Nanobody variants against ribosomal protein uS15

The binder covers a mostly helical surface of small ribosomal subunit protein uS15 from Bacteroidota, where exposed hydrophobic side chains lie among polar and positively charged ones.

Target sequence: MPRDENFGKLKKQKKMPLTKEKKAEVINNFGGKATNTGSIEGQIALLTERISQISSHLQVNKKDFSTHRGLMQLVGKRKRLLNYMQKHNLTGYRQLIEKLGLRK

Starting nanobody (VHH): ELQLVESGGGLVQAGGSLTVSCAASGSISGVYLMGWSRQAPGKERELVAEILSGGRTNYADTVKGRFTISRDNAKNTLYLQMNSLKPEDTAMYYCAALRTSRRNRLLHDYWGQGTQVTVSG

Computed backbone of the complex, before any changes:
Amino acid sequence: MPRDENFGKLKKQKKMPLTKEKKAEVINNFGGKATNTGSIEGQIALLTERISQISSHLQVNKKDFSTHRGLMQLVGKRKRLLNYMQKHNLTGYRQLIEKLGLRK
Amino acid sequence: ELQLVESGGGLVQAGGSLTVSCAASGSISGVYLMGWSRQAPGKERELVAEILSGGRTNYADTVKGRFTISRDNAKNTLYLQMNSLKPEDTAMYYCAALRTSRRNRLLHDYWGQGTQVTVSG
Repeated sequence: MPRDENFGKLKKQKKMPLTKEKKAEVINNFGGKATNTGSIEGQIALLTERISQISSHLQVNKKDFSTHRGLMQLVGKRKRLLNYMQKHNLTGYRQLIEKLGLRK
Repeated sequence: ELQLVESGGGLVQAGGSLTVSCAASGSISGVYLMGWSRQAPGKERELVAEILSGGRTNYADTVKGRFTISRDNAKNTLYLQMNSLKPEDTAMYYCAALRTSRRNRLLHDYWGQGTQVTVSG
């Protein structure tokens, strides 16, 4: 096992971007195939996963305005995509928010 | 469902002061984060001030020292006091609330329709 690879992963906890493997998993669950990264459903699912990871991090690190600003940008982007989907594909929108647990 | 309604926007001269308010349709006690974001024409929406459930506040560098966020849990109202206003503060100001669902721990976002602040001079 490469020591540098494992050591580097421990040092990157602050940003917490999605790994290639996690992106593929999310797309497969919501876009039907791991290579379907361009679908609106897949993009919303990826944003939801990133928002969840950052939200969990921030519950421990509440002072981080820079990360809160990033979080607010992501939730804003998700809202815009959901609004577009609601306007243009209401049935798909309803199925997606149910599957993702985003019903309010 | 939490509904948010902003008010108090208007036209003000540079150097002036203005308070905008955000009335919530339900309890804001325990809401993880409430904040004010703003969007100027042709620009992306940016977070300018936040207040966390424990009362801690944070501000963007561009408004630090000039803006004060506060909240009144009894009235379910969020406030933004804006002093020493500059033309670059001209924007639509949106109230936001982020709440973690207990059922699935996902973050739910709620936004108001916005109130316009215009700073002339």

All structures and binding outcomes here are computed predictions, and none is measured in an assay. Numbering is sequential along each chain and follows no antibody scheme. Replacements are always in the binder, whose binding loops are CDR1, CDR2 and CDR3. Each candidate is made from the best design so far and compared with it.

1. Q: Should the p.Thr100Trp candidate bind the target worse than the starting design? A: No, it is predicted to bind better. Thr100 in CDR3 only grazes target Ser55 and Gln59, whereas tryptophan rests against both. Its broad ring probably fills space that threonine leaves open, outweighing the lost contact between binder Leu107 and target Ile51. Trp100 is carried forward.

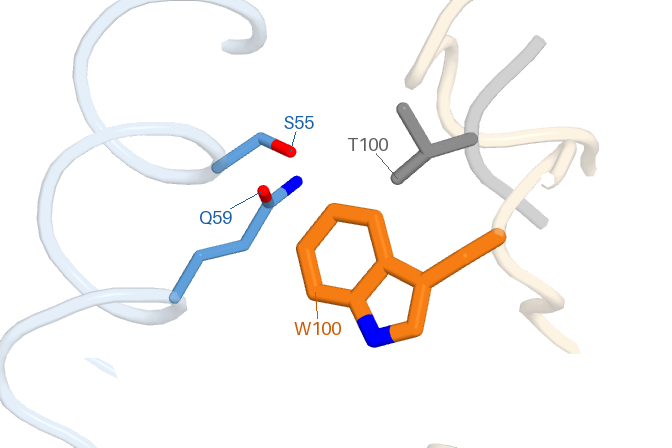
The p.Thr100Trp site, with the old side chain in gray, the new one in orange, and target Ser55 and Gln59 in blue. In every panel, a dashed line is a polar contact in that particular model; the text counts only contacts that most of the models share.

2. Q: How does p.Leu107Ile change affinity for the target? A: Predicted affinity stays about the same. Leu107 in CDR3 lies against target Leu71, while isoleucine leans on target Ser55. The two side chains are alike in size and hydrophobicity, which may make this an even trade. Leu107 stays.

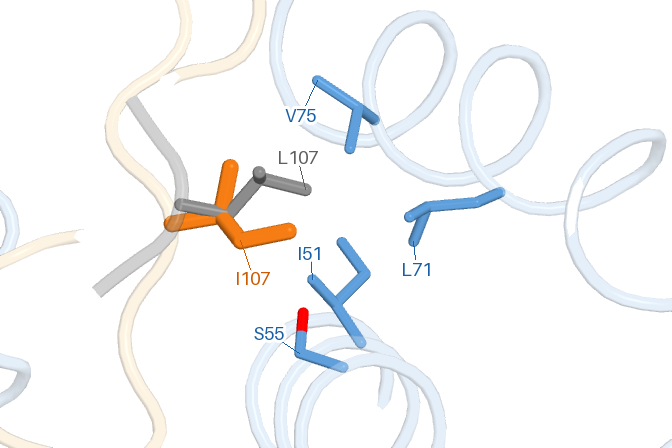
The p.Leu107Ile site with target Ile51, Ser55, Leu71 and Val75.

3. Q: Is the p.Tyr32Leu + p.Asp109Met candidate a poorer binder than the best design so far? A: Yes, it is predicted to be far poorer. Tyr32 in CDR1 hydrogen-bonds to target His68. Asp109 in CDR3 touches target Val75, forms a salt bridge with Arg78 and has a backbone hydrogen bond to Lys104. The candidate has no reliable modelled pose. Losing two polar side chains is a plausible cause, but their effects cannot be separated, and neither replacement is kept.

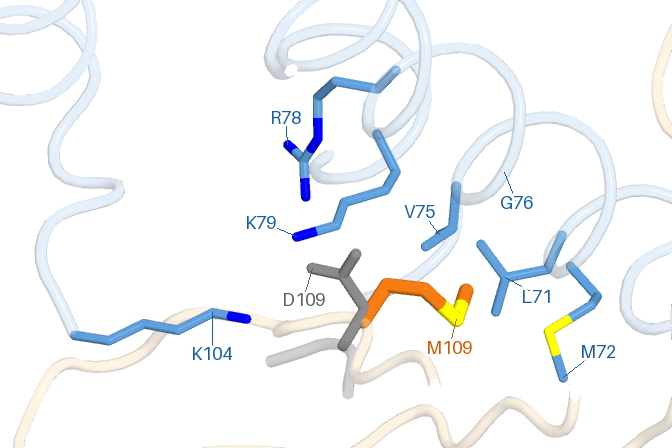
The p.Asp109Met replacement laid onto the earlier design's pose, near target Val75, Arg78 and Lys104.

4. Q: Is it true that p.Asn58Gln + p.Leu107Tyr would impair recognition of the target? A: True, predicted recognition is impaired. Asn58 in CDR2 sits against target Arg69, while the longer glutamine only brushes Arg69 and Phe65. Binder Tyr107 retains the contact with target Leu71 and adds Ser55. Looser packing at 58 or an awkward fit for the ring at 107 could be responsible. Both are dropped.

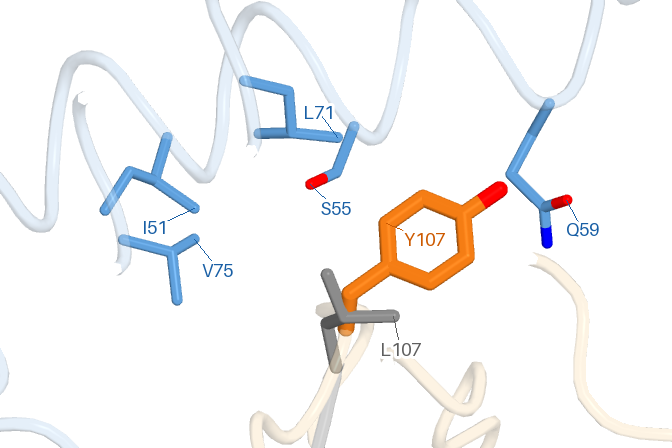
The p.Leu107Tyr site with target Ile51, Ser55, Gln59, Leu71 and Val75.

5. Q: Should p.Trp100Arg weaken binding relative to the best design so far? A: No, predicted binding is about the same. Arginine preserves the packing against target Gln59 and hydrogen-bonds to both the side chain and backbone of target Ser55. Its long stem and polar tip apparently make up for the missing ring in this setting. Trp100 stays.

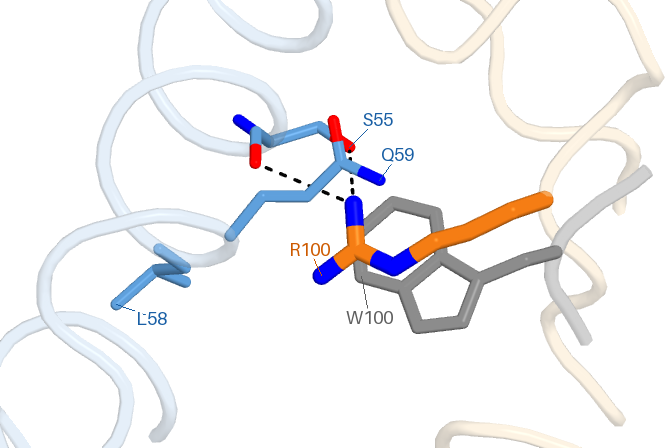
The p.Trp100Arg site with target Ser55, Leu58 and Gln59.

6. Q: What does p.Arg105Leu + p.Leu107Tyr do to affinity? A: It lowers predicted affinity sharply. Beforehand, these CDR3 positions supply a hydrogen bond from Arg105 to target Gln59 and packing of Leu107 against target Leu71. Afterwards, the binder cannot be placed with confidence. Tyr107 also appears in candidate 4, which casts suspicion on it, but neither candidate isolates it. The pair is set aside.

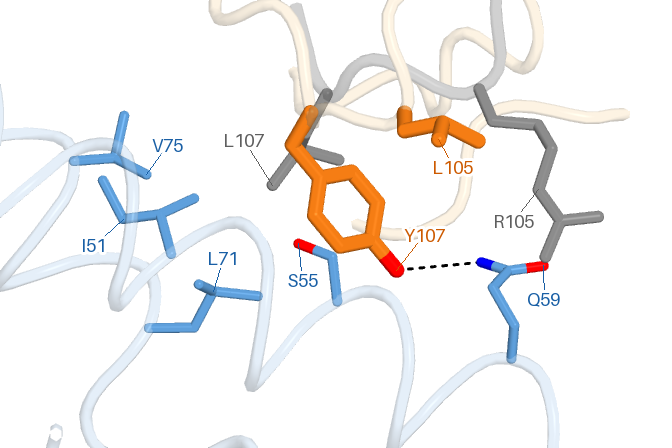
The p.Arg105Leu + p.Leu107Tyr sites with target Ser55, Gln59 and Leu71.

7. Q: Does p.Leu33Trp + p.Trp100Ser make a poorer binder? A: Yes, a much poorer one in the prediction. Leu33 in CDR1 touches target Met72, and binder Trp100 covers target Ser55 and Gln59. No dependable pose emerges once they are replaced. Crowding at 33, a gap at 100 or both could explain this, and neither replacement is retained.

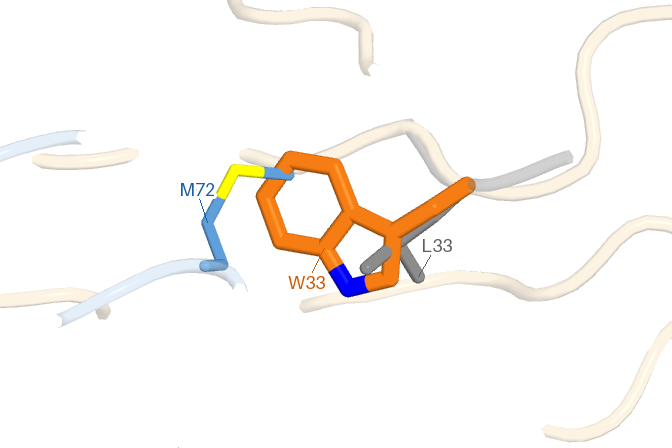
The p.Leu33Trp replacement laid onto the earlier design's pose, beside target Met72.

8. Q: The replacement p.Leu98Val would impair recognition. True? A: True, modelled recognition is worse. Leu98 in CDR3 spans a hydrophobic patch formed by target Leu71, Met72 and Val75, but valine reaches only Met72. It is probably too short to cover the patch, although its chemistry is similar. Leu98 stays.

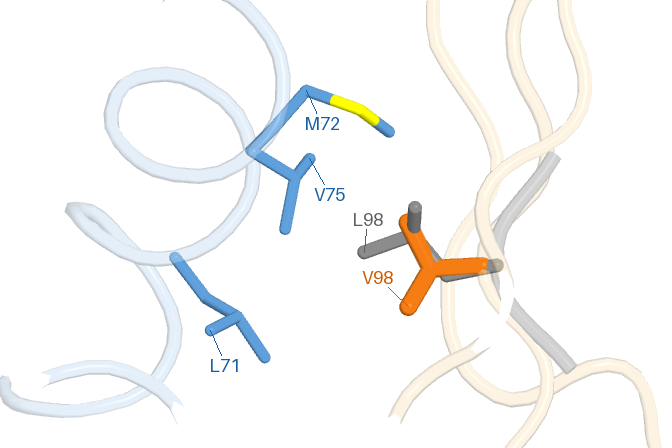
The p.Leu98Val site with target Leu71, Met72 and Val75.

9. Q: Should the p.Arg105Gly + p.Asp109Glu candidate bind worse than the best design so far? A: No, it is expected to bind about as well. Gly105 hydrogen-bonds to target Gln59 through its backbone, in place of the arginine's bond. Glu109 loses the backbone bond to target Lys104 but keeps the Val75 contact and Arg78 salt bridge, suggesting that either acid can serve here. The pair is not adopted.

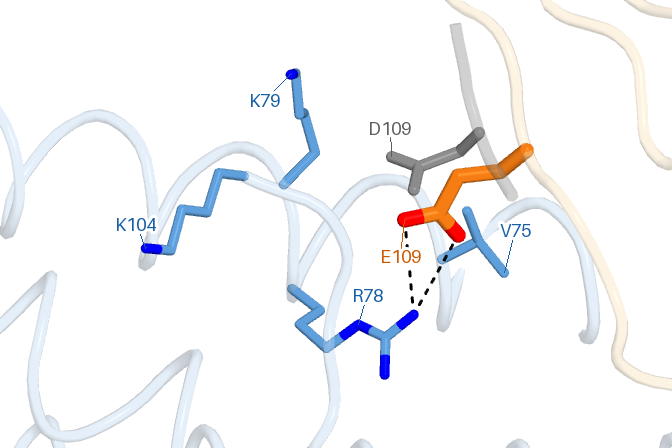
The p.Asp109Glu site with target Val75, Arg78, Lys79 and Lys104.

10. Q: How does p.Leu107Asp + p.Asp109Ser change affinity? A: It lowers predicted affinity. The binder shifts, and Asp107 takes over the salt bridge to target Arg78, touching Ile51 and Val75 instead of Leu71. Ser109 merely skims target Val75 and Lys79, and binder Leu47 leaves target Met72. Relocating the acid may cost hydrophobic packing while putting a charge among nonpolar groups. Neither replacement is kept.

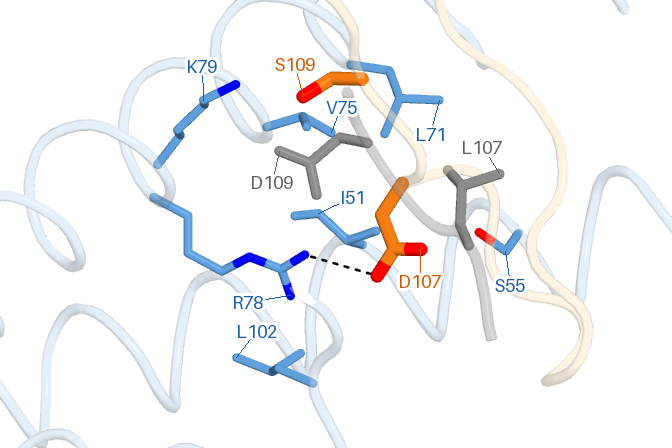
The p.Leu107Asp + p.Asp109Ser sites with target Ile51, Leu71, Val75, Arg78 and Lys79.

11. Q: Is the p.Glu50Tyr + p.Arg56Leu candidate a poorer binder? A: No, it is predicted to be a better one. In CDR2, Glu50 makes only glancing contact with target His68, Arg69 and Met72, whereas Tyr50 lies against target Phe65 and His68 and hydrogen-bonds to the latter. Binder position 56 moves from target Phe65 to Lys63, and the pose shifts. An aromatic ring plausibly suits the target's own rings, though neither replacement is tested alone. Both are carried forward.

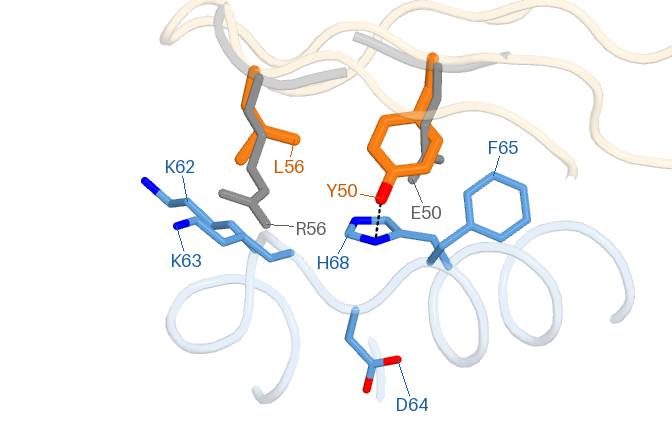
The p.Glu50Tyr + p.Arg56Leu sites, with the old binder laid onto the new pose, near target Lys63, Phe65 and His68.

12. Q: Is it true that p.Arg105Gly would impair recognition? A: Not true; predicted recognition improves. At this stage Arg105 has a backbone hydrogen bond to target Ser52, while glycine makes no lasting contact. The pose shifts again, with binder Tyr32 bonding to target His68 and binder Leu98 regaining target Leu71. The benefit seems indirect, perhaps from a more flexible loop, and may depend on context, since candidate 9 shows no gain. Gly105 is carried forward.

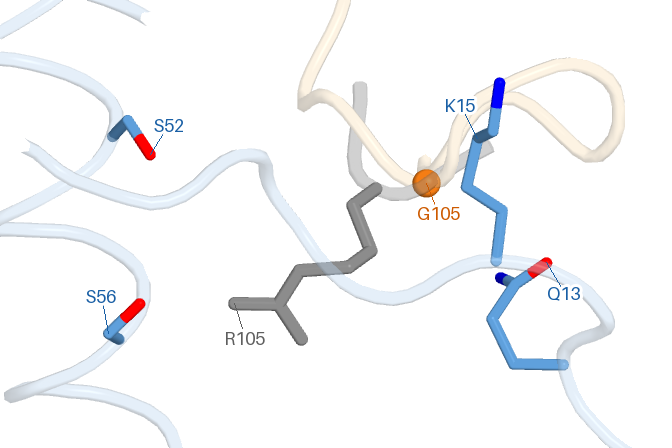
The p.Arg105Gly site with target Gln13, Lys15, Ser52 and Ser56.

13. Q: Should the p.Ala96Trp candidate bind worse than the best design so far? A: Yes, it is predicted to bind far worse. Ala96, at the base of CDR3, scarcely reaches target Met72, and tryptophan there yields no trustworthy pose. A light contact need not mean spare room: the ring may crowd the interface or disturb the loop. Ala96 stays.

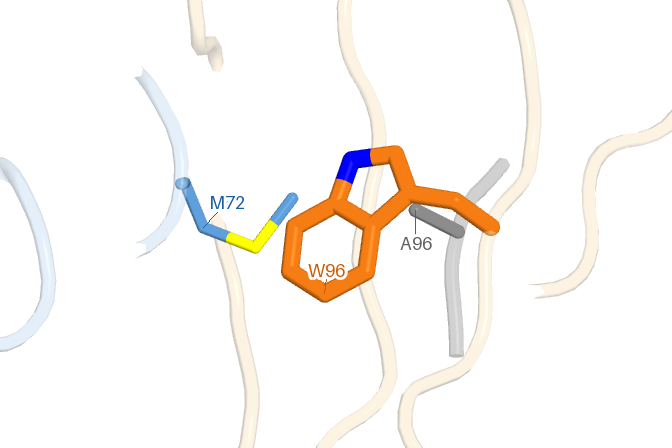
The p.Ala96Trp site with target Met72.

14. Q: What does p.Tyr32Phe + p.Leu56Arg do to affinity? A: It raises predicted affinity. Lacking the hydroxyl, Phe32 gives up the hydrogen bond to target His68 but still rests on that residue and also reaches Leu71. The restored Arg56 contacts target Phe65 instead of Lys63. As the pose shifts, binder Leu33 meets target His68 and Met72, and binder Gln39 meets target Arg80. Broader packing may explain the gain, which belongs to the pair. Both are carried forward.

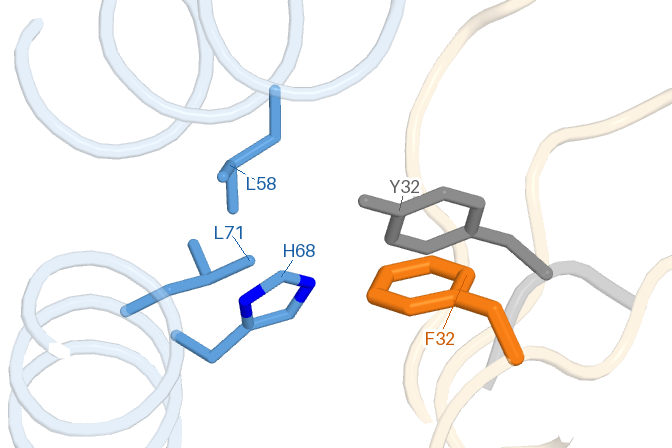
The p.Tyr32Phe site with target Leu58, His68 and Leu71.

15. Q: Does p.Trp100Ser make a poorer binder? A: Yes, far poorer by prediction. Trp100 now hydrogen-bonds to target Ser55 and lies against Leu58 and Gln59. Serine hardly reaches Ser55 or Gln59, and the backbone bond from binder Gly105 to target Gln59 also disappears. As with threonine, a small side chain seems unable to span the distance. Trp100 stays.

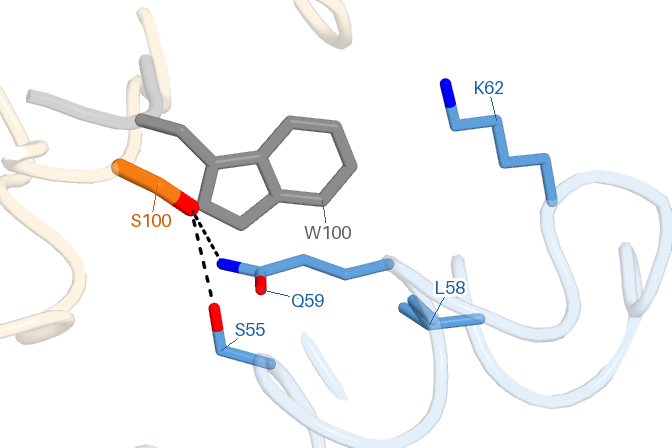
The p.Trp100Ser site with target Ser55, Leu58, Gln59 and Lys62.

16. Q: The replacement p.Leu33Ala would impair recognition. True? A: Not true; modelled recognition holds steady. Leucine's packing against target His68 and Met72 dwindles to a faint Met72 contact with alanine. Binder Tyr50 picks up contact with Met72, which may compensate. With no gain, Leu33 stays.

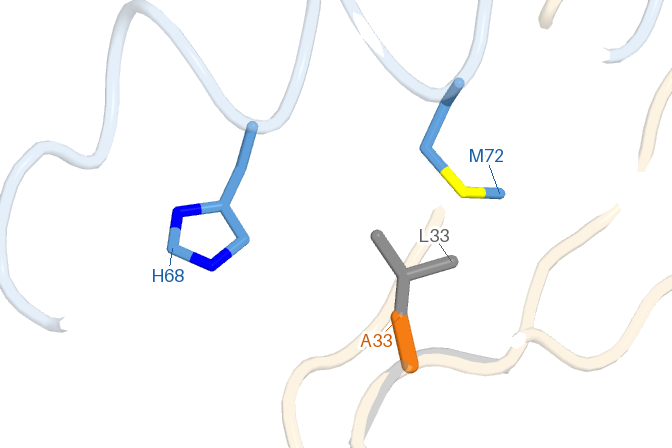
The p.Leu33Ala site with target His68 and Met72.

17. Q: Should p.Trp100Arg weaken binding when made in the present best design? A: Yes, predicted binding is worse. Arginine again hydrogen-bonds to target Ser55 and touches Gln59, but it misses Leu58, and binder Gly105 loses its bond to target Gln59. Tryptophan does more in this pose than in the design behind candidate 5, which may be why arginine no longer matches it. Trp100 stays.

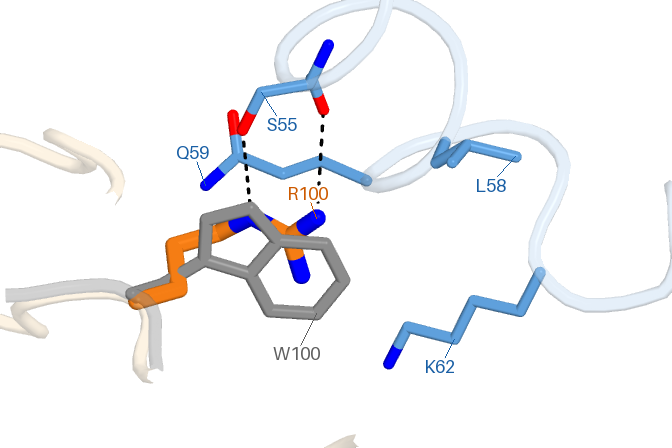
The p.Trp100Arg site with target Ser55, Leu58, Gln59 and Lys62.

18. Q: How does p.Arg56Ser + p.Leu98Ile change affinity? A: Predicted affinity falls steeply. Ser56 maintains the contact with target Phe65, while Ile98 holds target Leu71 and Val75 but loses Met72. Hydrogen bonds from binder Trp100 to target Ser55 and from binder Gly105 to target Gln59 also vanish. Isoleucine's different branching may unsettle CDR3, but the contacts do not fully explain so large a drop or assign it to one replacement. Neither is kept.

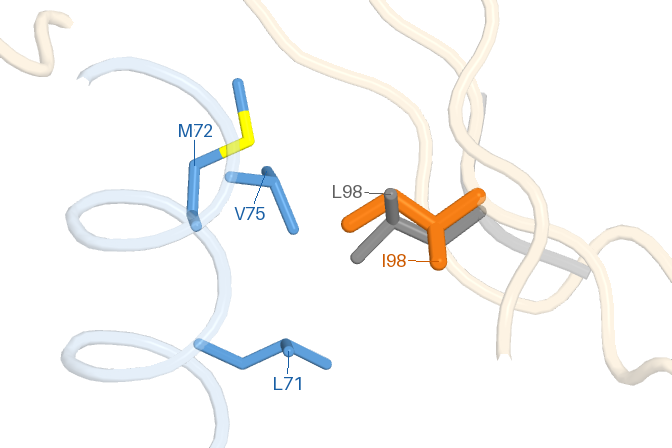
The p.Leu98Ile site with target Leu71, Met72 and Val75.

19. Q: Is the p.Leu98Trp + p.Asp109Glu candidate a poorer binder? A: Yes, it is expected to be far poorer. Binder Leu98 fits against target Leu71, Met72 and Val75, and binder Asp109 pairs with target Arg78, whereas the candidate has no convincing pose. Glu109 is tolerated in candidate 9, so excess bulk at 98 is the likelier cause, though it is not isolated. Both are dropped.

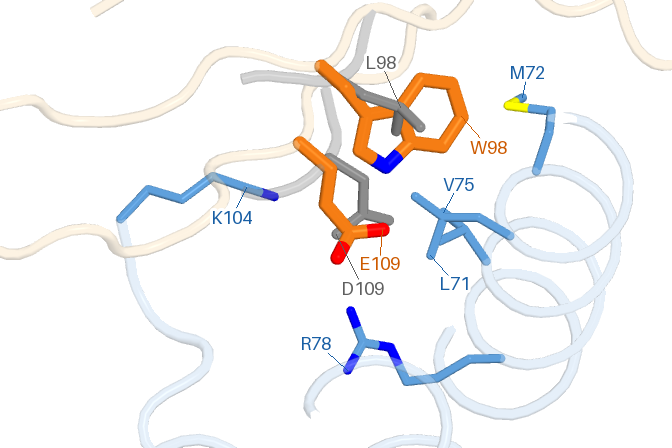
The p.Leu98Trp + p.Asp109Glu replacements laid onto the earlier design's pose, near target Leu71, Met72, Val75 and Arg78.

The best design overall is candidate 14, which is predicted to bind far better than the start and has a confidently modelled interface. It differs from the start by p.Tyr32Phe + p.Glu50Tyr + p.Thr100Trp + p.Arg105Gly.

Final sequence: ELQLVESGGGLVQAGGSLTVSCAASGSISGVFLMGWSRQAPGKERELVAYILSGGRTNYADTVKGRFTISRDNAKNTLYLQMNSLKPEDTAMYYCAALRWSRRNGLLHDYWGQGTQVTVSG

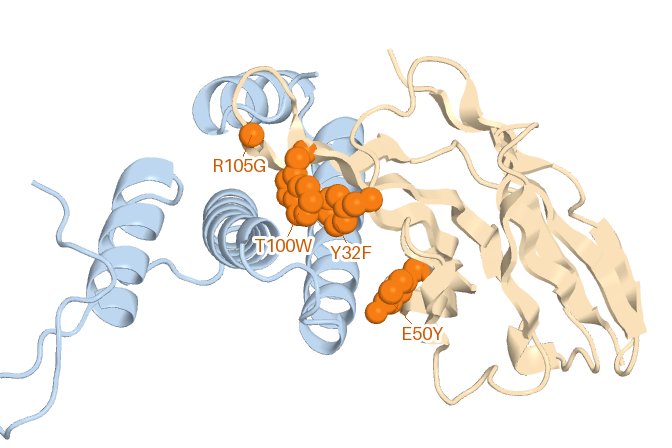
The whole final complex, with the target in pale blue, the binder in pale orange and the side chains that differ from the start as orange spheres.

The predictions favor a binder that covers target Leu71, Met72 and Val75 with hydrophobic side chains of fitting size. Leucine at binder position 98 spans this patch, supported by framework Leu47 and Trp111, and either leucine or isoleucine serves nearby at 107. Toward target Ser55, Leu58 and Gln59, they favor a large side chain at 100, preferably tryptophan, with glycine at 105. Around target His68, they favor Phe32 and Tyr50, although each arrives with a second replacement. An acid at 109 preserves the salt bridge to target Arg78, and position 33 tolerates alanine.

The predictions argue against small side chains at binder position 100, valine at 98 and tryptophan at 96. On the weaker evidence of paired replacements, they also discourage isoleucine or tryptophan at 98, tryptophan at 33, tyrosine or aspartate at 107, and loss of the negative charge at 109.